Student: A phenylalanine in one of the target's loops has several nanobody side chains gathered around it. The target is a helix-turn-helix transcriptional regulator: MVNIRKLKAKLVEKDISIIELANVLGIDKSTVYRKLNKSGENFTVKDVEKISKALSLTYDDINDIFFTNVVA

The starting nanobody is: QVQLVETGGGLVQPGGSLRLSCTASGYSGIVLIMNWVRQAPGKGLEWLSGILVLLDMIYYVDSVKGRFTISRDNAKNTLYLQMNSLQPDDTAVYFCARLEVLSETLNLREYWGQGTQVTVSS

Predicted complex (target, then binder):
């Protein structure tokens, strides 16, 4: 479960555009919008790696954005 | 399914050192995070340290930073916690825990060991 709100907040904080994010992920802009809008698109482990490196995310950032636990 | 077993706990004097080991066995997915967690008597869980395997990032809680060192040996499928300068308030059951995925998507699985007792006393 990806915390899309926290991811978007981090993109704003780092001044990263949707075009830049698409380039980072190696996908088109429409696919980025689908992943961000919770339309059924899921981020992959590779996406996590690419985003984390590009945005210089901390351990806490990565955990909070990408590794939110699902209770039972 | 993965099984995690902690060893290396015991009784030690204040200022002493211990090295905990956590050995994994069984079928594993893609390991994302490996953690050490402790629970002191009558208290909740405290996340002490972790390795985010994907990026080789390491976390320590402030209370153990500089005294504890997390490491791993992939050939032995073992996670370690070197604990130096131990004090009575480090007394707790120490658990290793791990977060995995089965596939490329983030279908997370969480595994815990049974814990090992560490007692710091004169």

What surrounds that ring?

Tutor: That is target Phe67, met by binder Leu32, Ile33, Leu99 and Leu108. Nearby, CDR2 lies against the target helices bearing Val45 and Tyr59. Numbering is sequential along each chain. Every structure and outcome here is computed, and none is measured.

Student: What about isoleucine in place of the binder's Leu54, with glutamine in place of Glu110?

Tutor: Leu54 in CDR2 rests on target Val45, Val48 and Glu49, while Glu110 in CDR3 grazes target Asn69. Predicted affinity rises, making this the current lead. Ile54 keeps the same partners, Gln110 meets target Val70, and binder Val101 reaches target Val45. The added packing may help, though neither change is isolated.

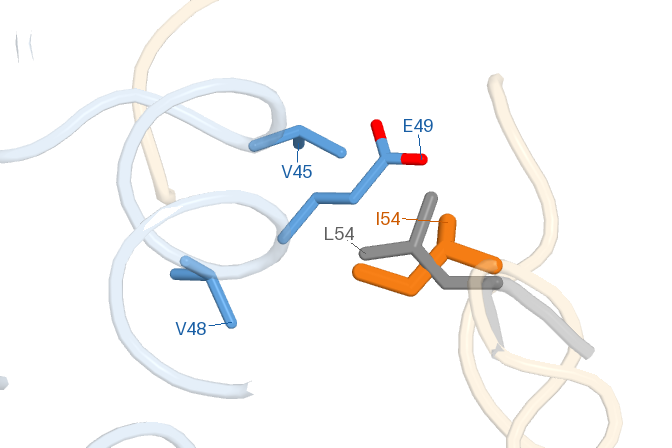
Isoleucine (orange) in place of Leu54 (gray), beside target Val45, Val48 and Glu49 (blue). Here and below, any dashes link polar atoms that lie close in one sampled model; the text goes by what most predictions agree on, which may be fewer bonds.

Student: And proline in place of Val31, with aspartate in place of Glu104?

Tutor: Val31 in CDR1 has no lasting contact, and Glu104 in CDR3 hydrogen-bonds to target Val45, backbone to backbone. Computed binding is about level, so the current lead stays. Pro31 also finds no steady partner, and Asp104 keeps the bond, which doesn't involve its side chain.

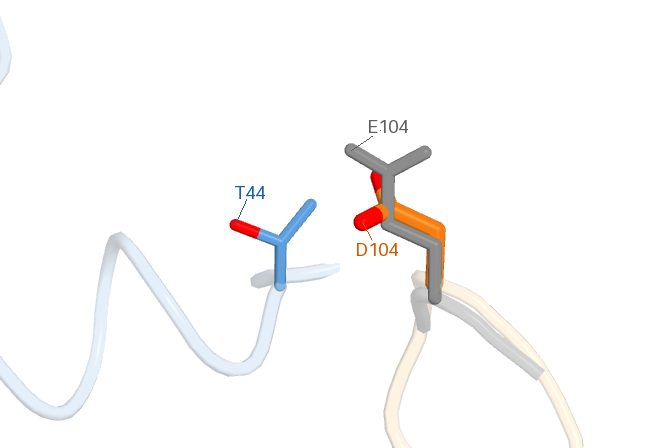
Aspartate in place of Glu104, near target Thr44.

Student: How about isoleucine in place of Tyr59 and phenylalanine in place of Thr105?

Tutor: Binder Tyr59 in CDR2 leans on the target's own Tyr59, and Thr105 in CDR3 on target Asn42. The pair is computed to be favorable and is carried forward. Ile59 keeps its partner, Phe105 spans target Asn42 and Thr44, and binder framework Trp47 gains target Tyr59 and a hydrogen bond to target Ala72's backbone. Plausibly the new ring covers more loop while the smaller isoleucine admits Trp47.

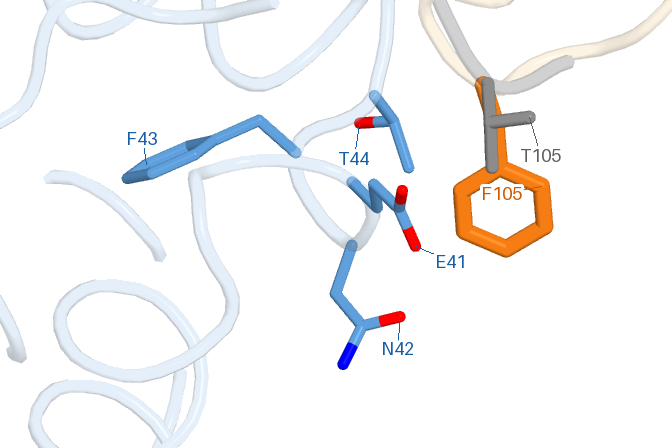
Phenylalanine in place of Thr105, along target Glu41 to Thr44.

Student: What comes of phenylalanine in place of Leu55 and isoleucine in place of Glu104?

Tutor: Leu55 in CDR2 lies against target Lys53, and Glu104 touches target Thr44 besides making its backbone bond. Predicted affinity falls sharply. No reliable pose emerges, so contacts can't explain why.

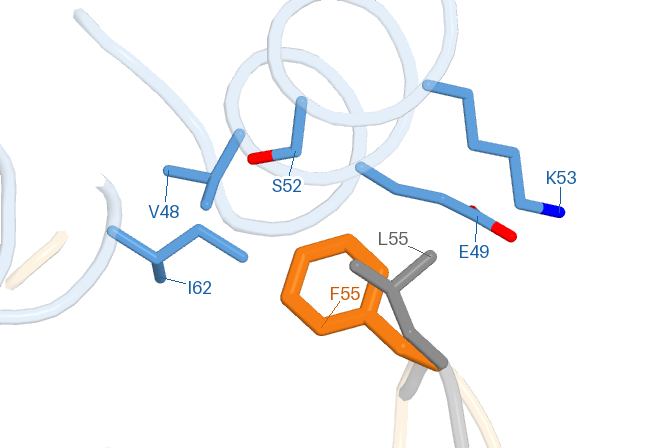
Phenylalanine in place of Leu55, with target Glu49, Ser52 and Lys53.

Student: And arginine in place of Leu32, with tryptophan in place of Leu106?

Tutor: Leu32 in CDR1 bridges target Val45 and Phe67, and Leu106 in CDR3 nestles among target Phe43, Val45, Val48 and Phe66. Computed binding goes far down. The binder's placement is uncertain, but charge or bulk may suit these oily surfaces poorly.

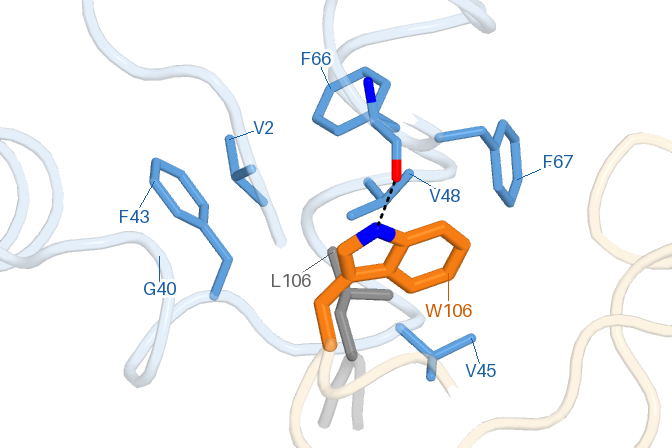
Tryptophan in place of Leu106, with target Phe43, Val45, Val48 and Phe66.

Student: What about valine in place of Ile59 and alanine in place of Val101?

Tutor: Ile59 touches target Tyr59, and Val101 in CDR3 touches target Val45. Computed binding goes up, and this variant becomes the current lead. Val59 holds its contact, while Ala101 only brushes its partner. Binder Ile30 now meets target Val45, and binder Asn35 hydrogen-bonds to target Tyr59, so the trimming may let CDR1 settle closer.

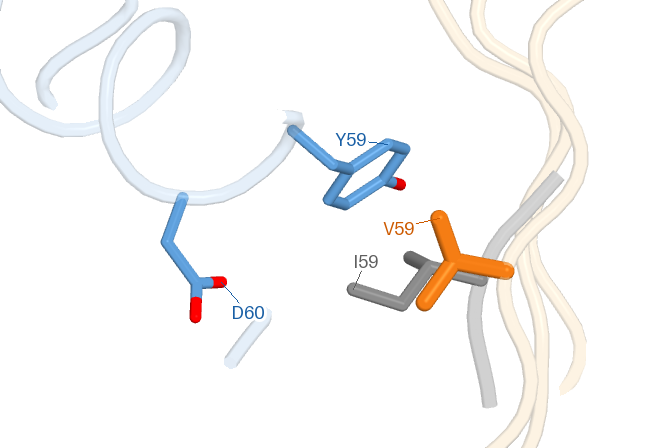
Valine in place of Ile59, beside target Tyr59 and Asp60.

Student: Suppose we have isoleucine in place of Asn35 and arginine in place of Leu99?

Tutor: Asn35 in CDR1 makes that hydrogen bond, and Leu99 in CDR3 presses on target Phe67. This is computed to be unfavorable. Ile35 loses the bond, while Arg99 bonds to target Asn63 and the Phe67 backbone and touches target Val70. These gains apparently don't repay the lost bond and ring packing.

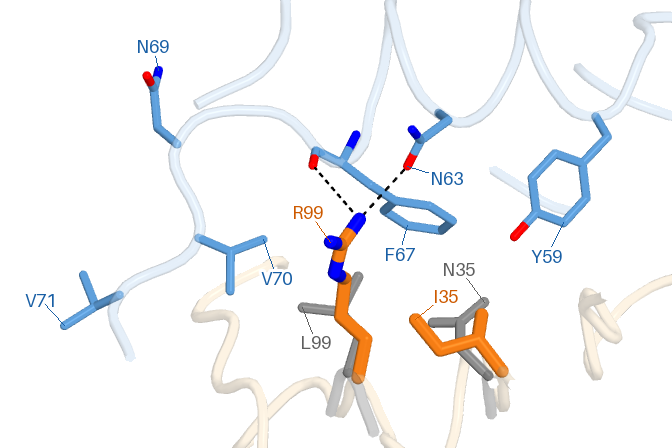
Arginine in place of Leu99 and isoleucine in place of Asn35, with target Tyr59, Asn63 and Phe67.

Student: And serine in place of Ile33, with glutamate in place of Leu55?

Tutor: Ile33 in CDR1 sits on target Phe67, and Leu55 on target Glu49 and Lys53. There is a large fall in predicted affinity. Ser33 leaves the ring, and Glu55 hydrogen-bonds to target Ser52. Lost nonpolar cover could be responsible, as could an acid near target Glu49.

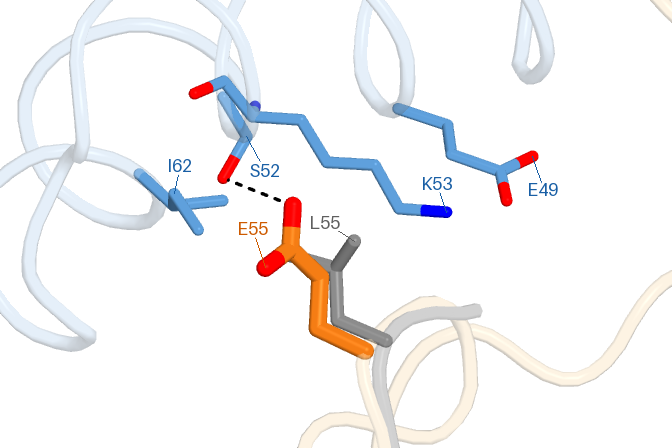
Glutamate in place of Leu55, near target Glu49, Ser52 and Lys53.

Student: What of glycine in place of Ile33 and tyrosine in place of Val59?

Tutor: The old residues touch target Phe67 and Tyr59, respectively. Computed binding goes down. Gly33 has no stable contact, and although the new tyrosine reaches target Tyr59, binder Trp47 no longer does. Both target rings are probably less well covered.

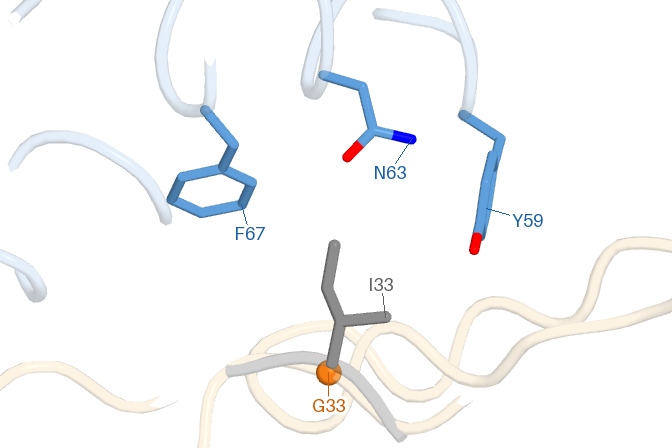
Glycine in place of Ile33, with target Tyr59, Asn63 and Phe67.

Student: And tyrosine in place of Val59 alongside isoleucine in place of Leu99?

Tutor: Val59 and Leu99 meet those same two rings. Predicted affinity falls. Binder Trp47 again loses target Tyr59, suggesting that tyrosine crowds it out, and Ile99 trades target Phe67 for Val70.

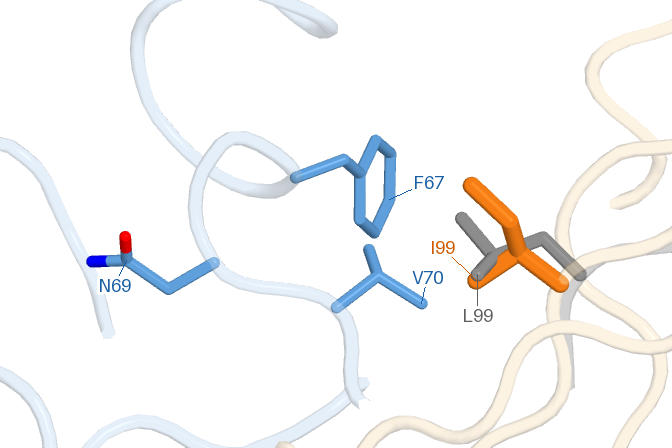
Isoleucine in place of Leu99, near target Phe67, Asn69 and Val70.

Student: How does serine in place of Leu99 fare with tyrosine in place of Gln110?

Tutor: Leu99 has target Phe67, whereas Gln110 just skims target Val71. The variant is computed to be strongly unfavorable. Ser99 holds no partner and Tyr110 scarcely reaches target Thr68, so nothing seems to replace the leucine's packing.

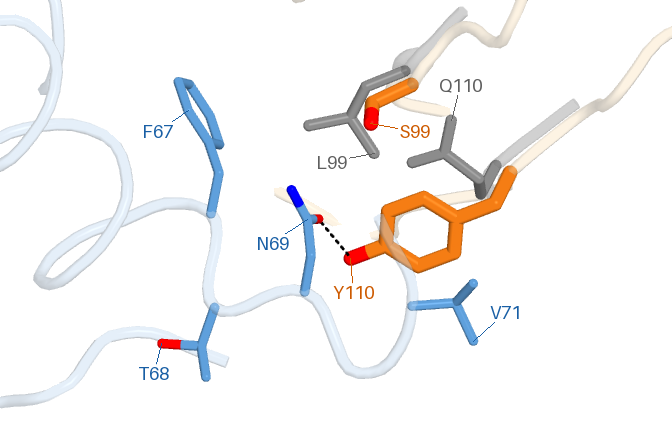
Tyrosine in place of Gln110 and serine in place of Leu99, with target Phe67, Thr68 and Val71.

Student: What about isoleucine in place of Leu99 and threonine in place of Phe105?

Tutor: Leu99 rests on target Phe67, and Phe105 on target Asn42 and Thr44. Computed binding goes down steeply. Ile99 again shifts to target Val70, and Thr105 only grazes target Phe43 and Thr44. Loosening two patches at once likely accounts for it.

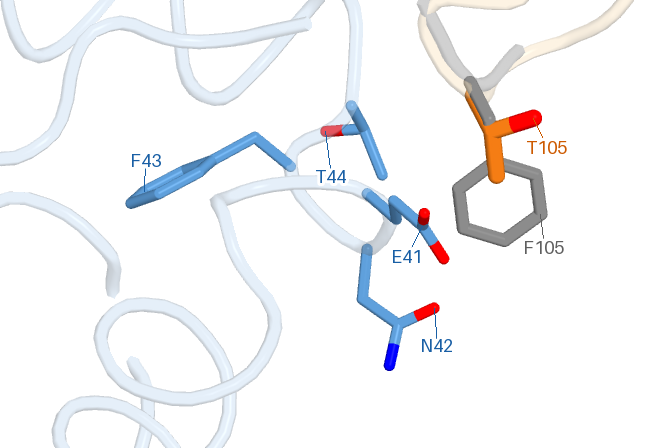
Threonine in place of Phe105, along target Glu41 to Thr44.

Student: And tyrosine in place of Leu32, with alanine in place of Val59?

Tutor: Leu32 touches target Val45 and Phe67, and Val59 target Tyr59. Predicted affinity falls a long way. Both replacements keep those partners, but binder Ile30 loses target Val45 and binder Asn35 loses its hydrogen bond. CDR1 may be displaced, though the contacts only partly explain so large a drop.

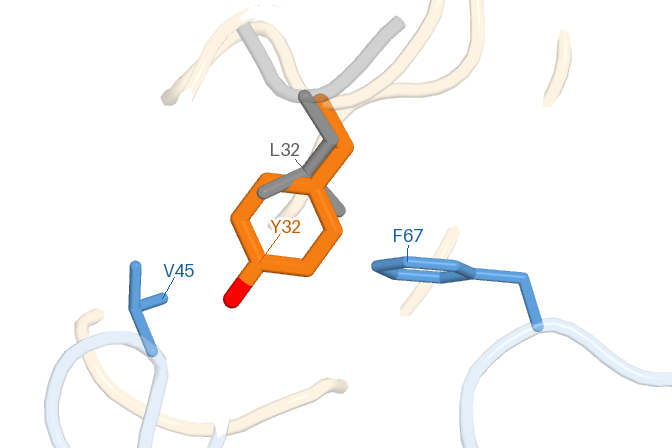
Tyrosine in place of Leu32, beside target Val45 and Phe67.

Student: What happens with glutamine in place of Ser103 and tyrosine in place of Glu104?

Tutor: In CDR3, Ser103 brushes target Val45 and Glu104 bonds to its backbone. The pair is computed to be unfavorable. Both contacts persist, and binder Leu106 even gains target Thr44, so the cause is unclear.

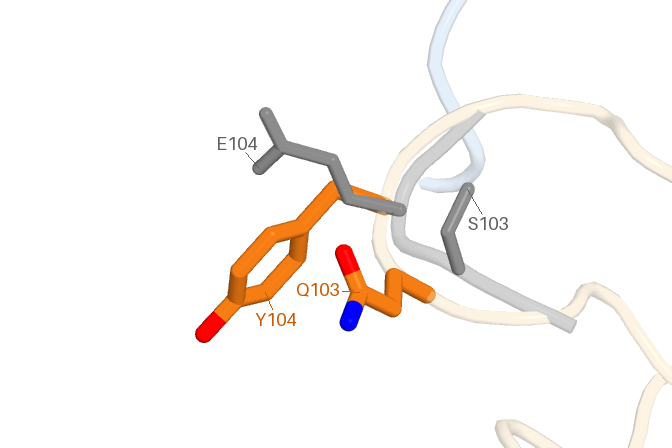
Tyrosine in place of Glu104 and glutamine in place of Ser103, with no target residue close enough to draw.

Student: How about tyrosine in place of Ile30 and isoleucine in place of Leu32?

Tutor: Both CDR1 residues lie on target Val45, and Leu32 also on target Phe67. Computed binding goes down. Ile32 keeps both partners, but Tyr30 has no steady one, which may leave that valine less enclosed.

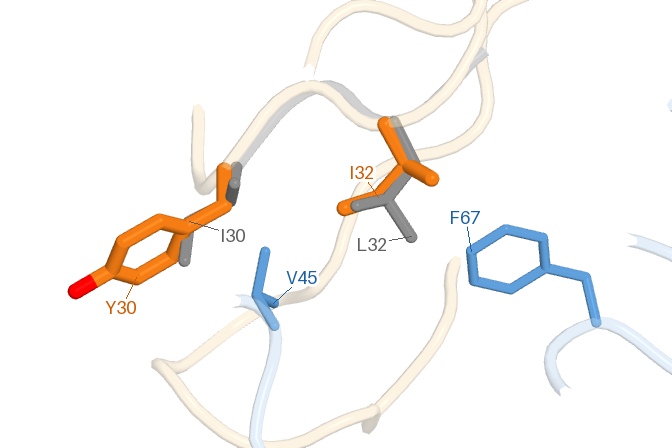
Isoleucine in place of Leu32 and tyrosine in place of Ile30, with target Val45 and Phe67.

Student: And proline in place of Leu52, with histidine in place of Leu106?

Tutor: Leu52 in CDR2 spans target Tyr59, Ile62 and Phe67, and Leu106 occupies the patch around target Val48 and Phe66. Predicted affinity falls heavily, and no pose can be trusted. Proline might distort CDR2, and histidine may be too polar for that patch.

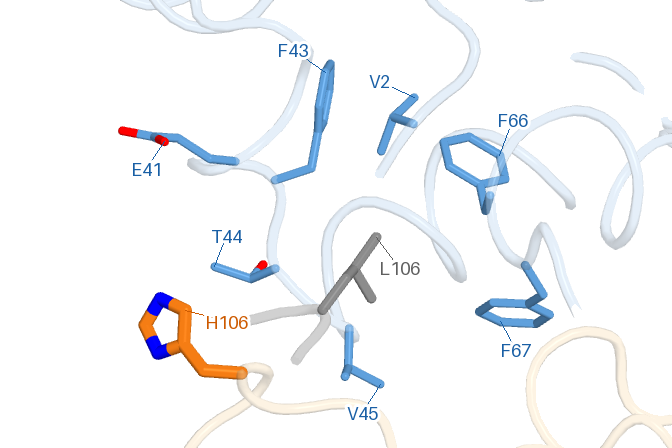
Histidine in place of Leu106, laid onto the earlier design's pose, with target Phe43, Val45 and Phe66.

Student: What of valine in place of Leu99 and threonine in place of Phe105?

Tutor: Leu99 covers target Phe67, and Phe105 target Asn42 and Thr44. This is computed to be highly unfavorable. Val99 moves to target Val70, Thr105 merely skims the target, and binder Leu106 loses target Phe66. Like isoleucine, valine branches near the backbone, which may keep it from reaching the ring.

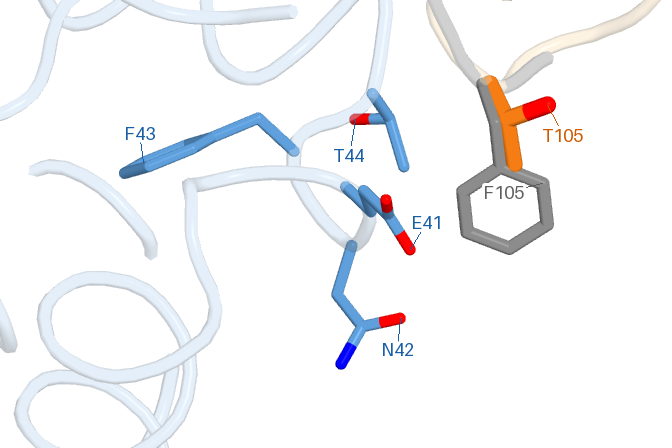
Threonine in place of Phe105, near target Asn42, Phe43 and Thr44.

Student: Which variant ranks best overall?

Tutor: The current lead, carrying Ile54, Val59, Ala101, Phe105 and Gln110. Its predicted affinity is far above the start's, and its interface is modelled with confidence. Its sequence is: QVQLVETGGGLVQPGGSLRLSCTASGYSGIVLIMNWVRQAPGKGLEWLSGILVILDMIVYVDSVKGRFTISRDNAKNTLYLQMNSLQPDDTAVYFCARLEALSEFLNLRQYWGQGTQVTVSS

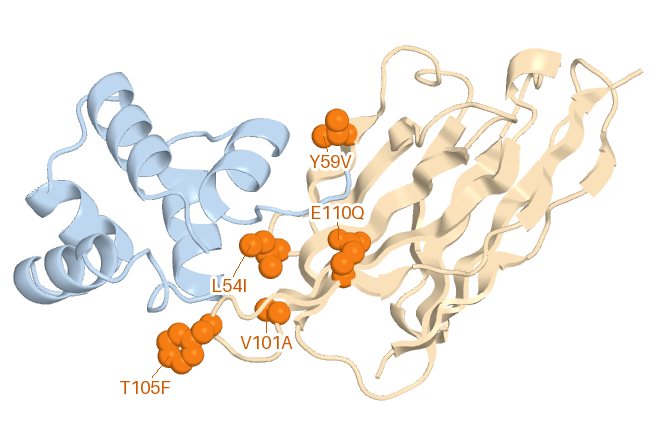
The whole final complex, with the target pale blue, the binder pale orange and side chains that differ from the start as orange spheres.

Student: So what does this target want from a binder?

Tutor: The predictions favor closely fitted nonpolar side chains, though paired changes leave individual contributions uncertain. Aliphatic Leu32, Ile33, Leu52, Leu99 and Leu108 surround target Phe67, and of the residues tried at binder position 99, only leucine packs against it. Binder Ile30, Ile54 and Leu106 enclose target Val45, with Leu55 nearby on target Glu49 and Lys53. Target Tyr59 suits a compact valine at binder position 59, alongside Trp47 and a hydrogen bond from Asn35. In CDR3, the favored arrangement has glutamate or aspartate at 104 making the backbone bond, and an aromatic ring at 105 over target Asn42 and Thr44.

The predictions disfavor variants that put charged, polar or much bulkier residues at the aliphatic positions, or that strip away the side chains covering target Phe67, even when new hydrogen bonds appear.